Side-chain substitutions in a nanobody against a Schleiferiaceae acylphosphatase

The site on this acylphosphatase posed a problem of mixed chemistry: oily phenylalanine rings lay among charged and amide side chains, and a binder had to cover the former without stranding the latter. All structures and outcomes here were computed, so each verdict reflects a predicted interface and no experiment.

Target sequence: MFKCIKAKVYGKVQGVYFRQYTLLKARELNLVGYVRNEPDGTVLTYAQGFDDQLQEFIKFLHEGSPASHVERVEWEYVPLHFFQNFQVIR

Starting nanobody: EVQLVESGGGLVQPGGSLRLSCAASGGSSRIVYMGWFRQAPGKEREFVAAIRFSDGKTAYADSVKGRFTISADNSKNTAYLQMNSLKPEDTAVYYCAKFGSDGRIDWGQGTLVTVSS

Modelled complex:
């Protein structure tokens, strides 16, 4: 199945290269979407692709970057959307 | 440079069939998957179908499931979309996409499919 997810990542996830590692993982998994730091200290990401690749991406979100500490990942399937690529948004 | 050559579009009556093809050439990355997206006038581009080259796994939008079949010829770096039981709602420009092992996405120029009496 080709799916889209929305995920919110809680913890020590800003200022730790989380978005950069997310971009690399999304490219590895051939996903489109974006990742962004939120004002509340969380990281928001949308990812779209084959569902087995999305499950690996969610696994990565629970692990995070080497300097991060992920406390919780909330995610859900959302309607498909058009994304040109995978982007880090500042 | 990756080039995607799309063909097979045209005008067809409701209930008819068309077969699209998309051949990828150039570039150094392997094809991970190929797919079609479509854009109807005034609408956003939407997913239609995709096939993963490593294992042949397919995915379809609900609106085309059971009517469209995607396939691939890995030796020719080519994907095919067989479109059966076409409806006026299928009218759109169909864009081929290649998702490469380098994480890049390459898009074709599009081929027009018109379904009309």
């Amino acid at each position: 199945m080709f799916k889209c997810i929305k995920a919110k990542v809680y913890g020590k996830v800003q200022g730790v290269y989380f978005r950069q590692y997310t971009l690399l993982k999304a490219r590895e998994l051939n996903l489109v979407g974006y990742v962004r730091n939120e004002p509340d200290g969380t990281v928001l990401t949308y990812a779209q692709g084959f569902d087995d690749q999305l499950q690996e991406f969610i696994k990565f979100l629970h692990e995070g970057s080497p300097a991060s500490h992920v406390e919780r990942v909330e995610w859900e399937y959302v309607p498909l959307h058009f994304f040109q690529n995978f982007q880090v948004i500042r | 440079e990756v080039q995607l050559v799309e063909s097979g579009g045209g005008l067809v009556q409701p209930g008819g069939s068309l077969r699209l093809s998309c051949a990828a050439s150039g570039g150094s990355s392997r094809i991970v998957y190929m797919g079609w997206f479509r854009q109807a006038p005034g609408k956003e581009r939407e997913f239609v179908a995709a096939i993963r080259f490593s294992d042949g796994k397919t995915a379809y939008a609900d609106s085309v499931k059971g009517r469209f079949t995607i396939s691939a010829d890995n030796s020719k770096n080519t994907a095919y979309l067989q479109m059966n039981s076409l409806k006026p709602e299928d009218t759109a420009v169909y864009y081929c996409a290649k998702f490469g092992s380098d994480g890049r996405i390459d898009w074709g120029q599009g081929t027009l499919v018109t379904v009309s009496s």

Numbering ran sequentially along each chain, not by an antibody scheme. Substitutions were made in the binder and compared with the template, the best design up to that point.

Step 1, A59Y with G103T, was expected to be a much weaker binder. A59 in CDR2 had rested against target M1 and F2, and G103 in CDR3 had grazed target R27 and N30. No reliable pose emerged, so neither larger side chain could be blamed individually.

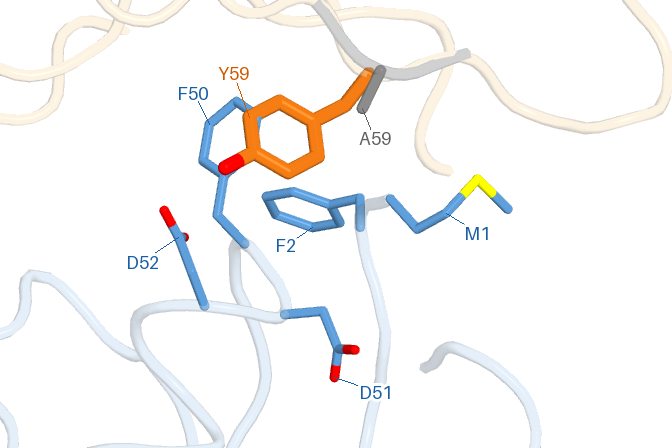
A59Y laid onto the earlier pose near target M1, F2 and F50, with the old side chain gray, the new one orange and target residues blue. The close-ups each come from a single predicted structure, whose polar contacts are dashed; the text goes by what most predictions agree on, which may be fewer bonds.

In step 2, I51V with G103N, the modelled interaction got stronger. CDR2 position 51 only brushed target F50 either way, whereas N103 lay against target R27 and hydrogen-bonded to its backbone. Binder I105 gained a backbone-to-backbone bond with target Q84, while binder Y33 and G100 lost their bonds to target N30. The new amide was the likelier cause, though it was not tested alone. This became the template.

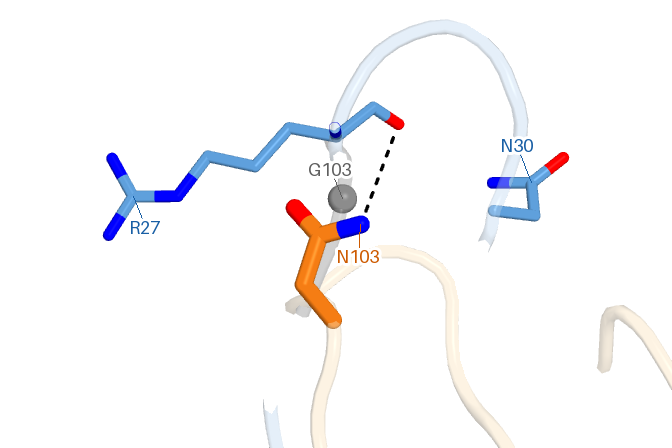
G103N beside target R27 and N30.

Step 3, Y33S in CDR1, weakened the modelled interaction. Tyrosine had covered target F2 and F50; serine scarcely reached F50, and binder I105 lost contact with target V32. Serine was probably too small to cover this aromatic patch.

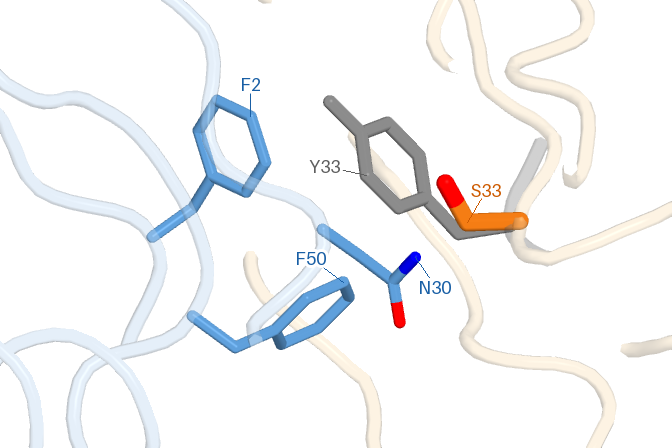
Y33S with target F2, N30 and F50.

Step 4 combined V32T and I105H and was expected to give a weaker binder. Threonine in CDR1 met target N30 as valine had. H105 in CDR3 kept isoleucine's contacts with target V32 and Q84 and added hydrogen bonds to target F83 and Q84. The contacts did not explain the loss.

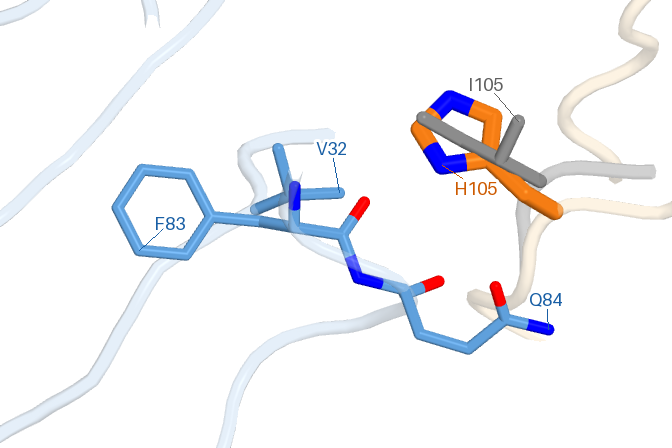
I105H with target V32, F83 and Q84.

With Y33N, V51I and I105V in step 5, the modelled interaction grew stronger. N33 kept contact with target F50 but left target F2, which binder A50 now touched. The restored I51 remained peripheral. V105 retained the backbone bond to target Q84 and leaned on that residue instead of target V32. All three were carried forward, their separate effects unresolved by this step.

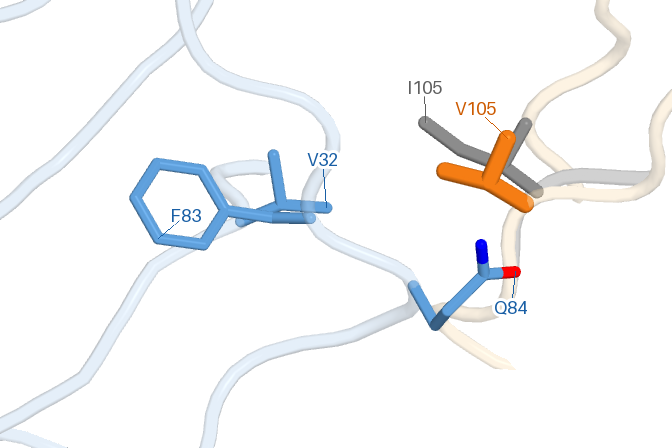
I105V with target V32, F83 and Q84.

Step 6, R52L with F99I, was predicted to bind much more weakly. R52 in CDR2 had lain on target F50, formed a salt bridge with target D52 and hydrogen-bonded to target Q53; F99 in CDR3 had touched target N30 and V32. The variant had no dependable pose. Leucine could supply neither polar interaction, although F99I might also have contributed.

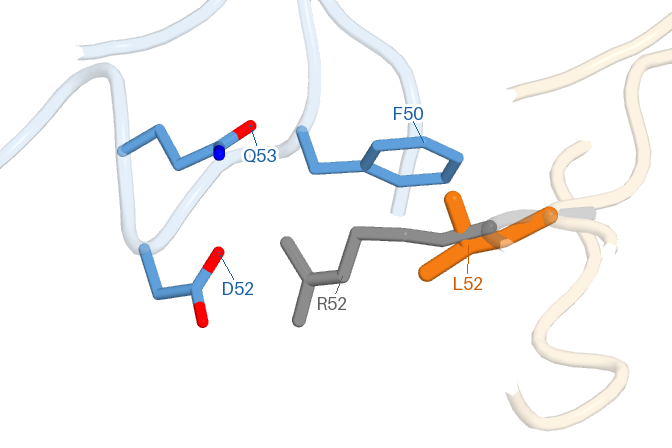
R52L with target F50, D52 and Q53.

N103I, in step 7, made the modelled interaction much weaker. Asparagine's contact and hydrogen bond with target R27 vanished, leaving only a bond from the isoleucine backbone to target N85. Binder F99 moved from target N30 to F2, and binder F37 and A50 lost their hold on target F82 and F2, respectively. A hydrocarbon side chain cannot hydrogen-bond, which probably left this part of CDR3 unanchored.

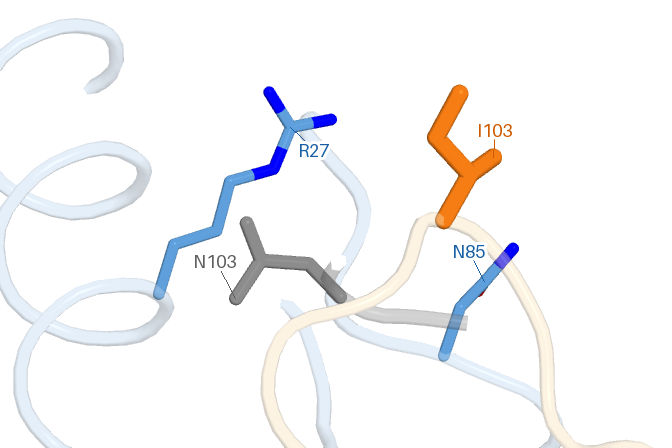
N103I near target R27 and N85, with the old binder laid onto the new pose.

Step 8, V105I, was expected to yield a weaker binder. Isoleucine preserved valine's contacts with target Q84, and both its backbone and binder W107 gained hydrogen bonds to that residue. These contacts did not account for the decline, but this isolated change suggested that the smaller valine had helped in step 5.

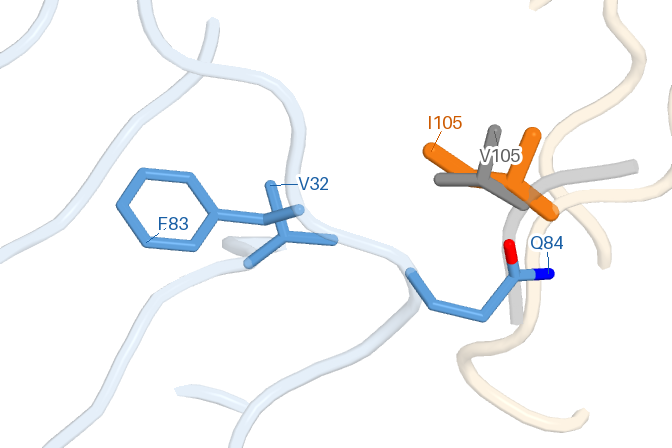
V105I with target V32, F83 and Q84.

In step 9, R52P, A59Q and N103P together made the modelled interaction far weaker. No trustworthy pose was found. The prolines removed the side chains that had bonded to target D52, Q53 and R27 and may have distorted both loops, while glutamine added bulk beside target M1 and F2. Their effects could not be separated.

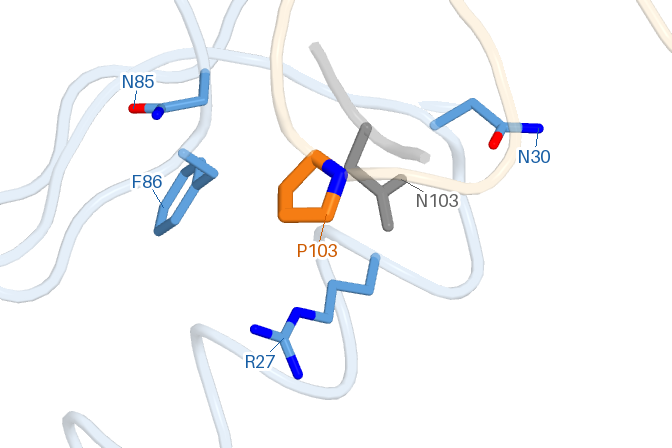
N103P with target R27, N30, N85 and F86.

T58L, in step 10, left the modelled interaction about the same. This CDR2 threonine had skimmed target F50; leucine skimmed F50 and M1, and binder A50 lost contact with target F2. The position seemed too marginal for added hydrophobicity to matter, and the template was kept.

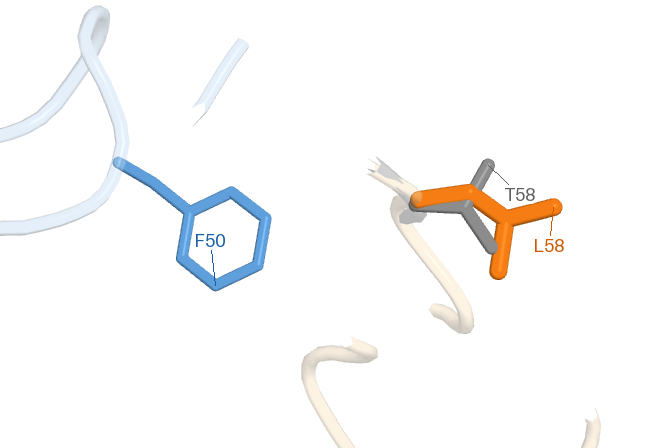
T58L beside target F50.

Step 11, comprising V32I, K57V and G100S, was expected to be a weaker binder. I32 still met target N30, V57 in CDR2 still met target F50, and position 100 had no stable contact before or after. Binder N103 exchanged its bond to target R27 for one to the F86 backbone and touched N85, while binder A50 left target F2. No single cause was evident.

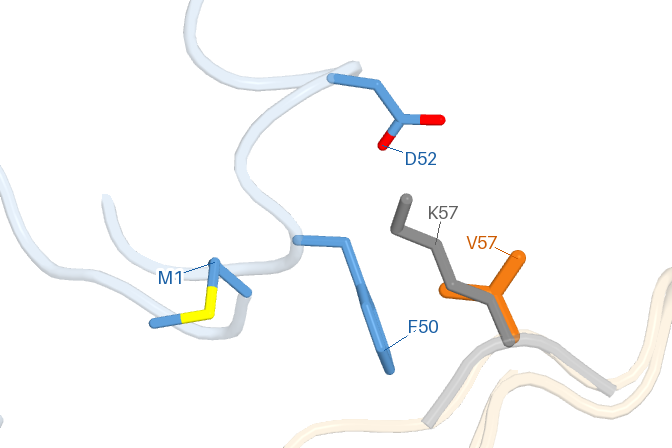
K57V with target M1, F50 and D52.

With F99L in step 12, the modelled interaction became stronger. Leucine stayed against target N30 but gave up target V32. Binder N103 released the backbone of target R27, bonded instead to the backbones of target L31 and F86, and touched N85. The smaller residue may have let this asparagine settle between two segments of the target. F99L joined the template.

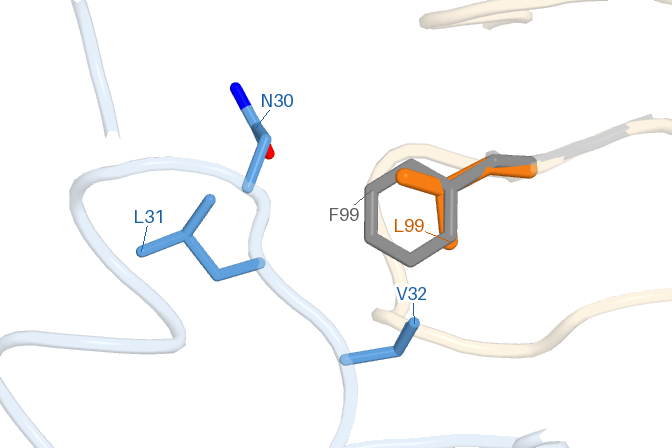
F99L with target N30, L31 and V32.

Step 13, R52G, was expected to give a much weaker binder. Glycine barely reached target F50 and lost the interactions with target D52 and Q53, and binder A50 left target F2. Binder K57 took over the salt bridge to D52 and binder A59 met F50, without compensating. Arginine thus appeared to offer more than charge, its long side chain also covering the ring.

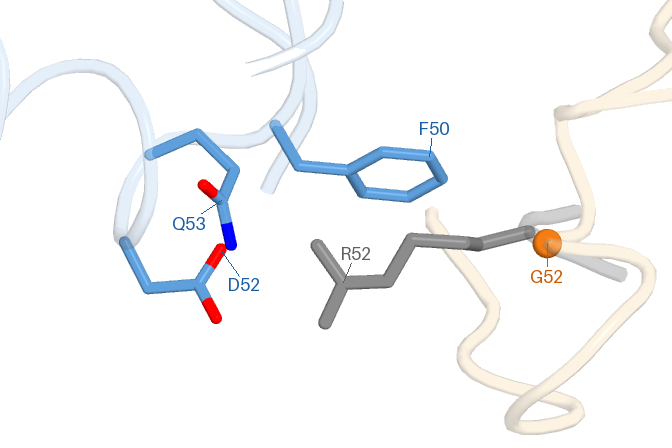
R52G with target F50, D52 and Q53.

T58H, in step 14, produced no appreciable change in the modelled interaction. Threonine had lightly touched target M1 and F50, and histidine grazed only F50, again suggesting a position at the rim. It was not retained.

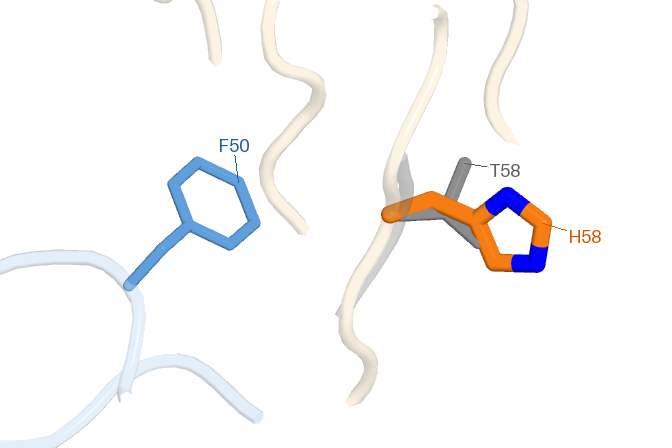
T58H beside target F50.

In step 15, V32Q, L99Y and N103E made the modelled interaction much weaker. Q32 remained on target N30, Y99 shifted from N30 to target F2 and V32, and binder K57 paired with target D52. E103 lost the bonds to target L31 and F86 and only brushed Q84 and N85. Glutamate cannot donate hydrogen bonds to backbone carbonyls, a plausible but unisolated cause.

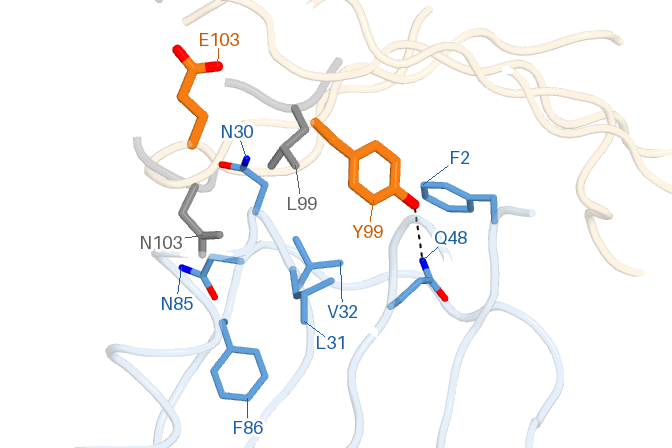
N103E and L99Y with target F2, N30, L31, V32, N85 and F86.

Step 16, N103K with R104Q, was expected to be a far weaker binder. The pose shifted. K103 lost asparagine's backbone partners and merely grazed target N85, while position 104 made only glancing contacts around target Q84 before and after. Binder L99 moved from target N30 to F2, and binder V105 lost its packing and backbone pairing with Q84, though it gained a different hydrogen bond there. Lysine can donate hydrogen bonds, so asparagine's length and shape probably mattered too.

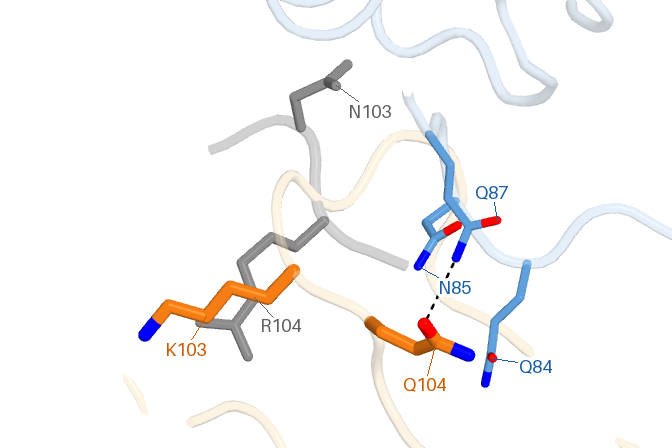
N103K and R104Q near target Q84, N85 and Q87, with the old binder laid onto the new pose.

The best design overall came from step 12 and differed from the start by Y33N, F99L, G103N and I105V. Its interface was confidently modelled, and it was expected to be a much stronger binder than the starting nanobody.

Final nanobody: EVQLVESGGGLVQPGGSLRLSCAASGGSSRIVNMGWFRQAPGKEREFVAAIRFSDGKTAYADSVKGRFTISADNSKNTAYLQMNSLKPEDTAVYYCAKLGSDNRVDWGQGTLVTVSS

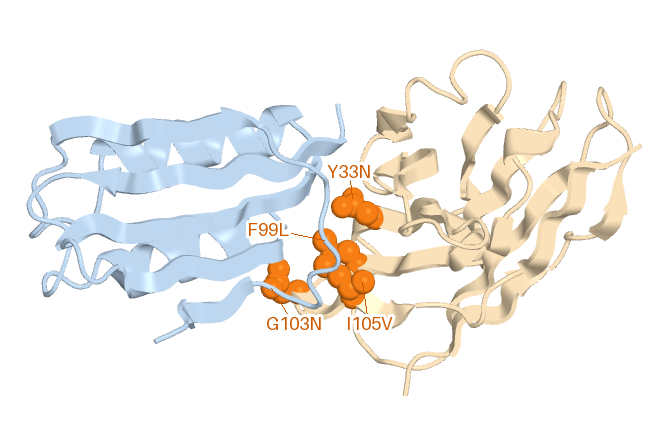
The final complex, with the target pale blue, the binder pale orange and side chains differing from the start as orange spheres.

The predictions favored two polar anchors on the binder: arginine at 52, lying across target F50 to reach D52 and Q53, and asparagine at 103, bonding to the backbones of target L31 and F86. Around them, they preferred leucine to phenylalanine at 99, against target N30, and valine to isoleucine at 105, beside target Q84. Binder position 33 accommodated asparagine against target F50 but fared worse with serine. Binder framework residues F37, R45, F47 and W107, never varied, covered target F2, L80 and F82, while position 58 tolerated both replacements. The predictions argued against replacing either anchor, gave no support to enlarging binder A59 or altering binder V32 (both tested only in combinations), and did not reward extra hydrogen bonds for their own sake.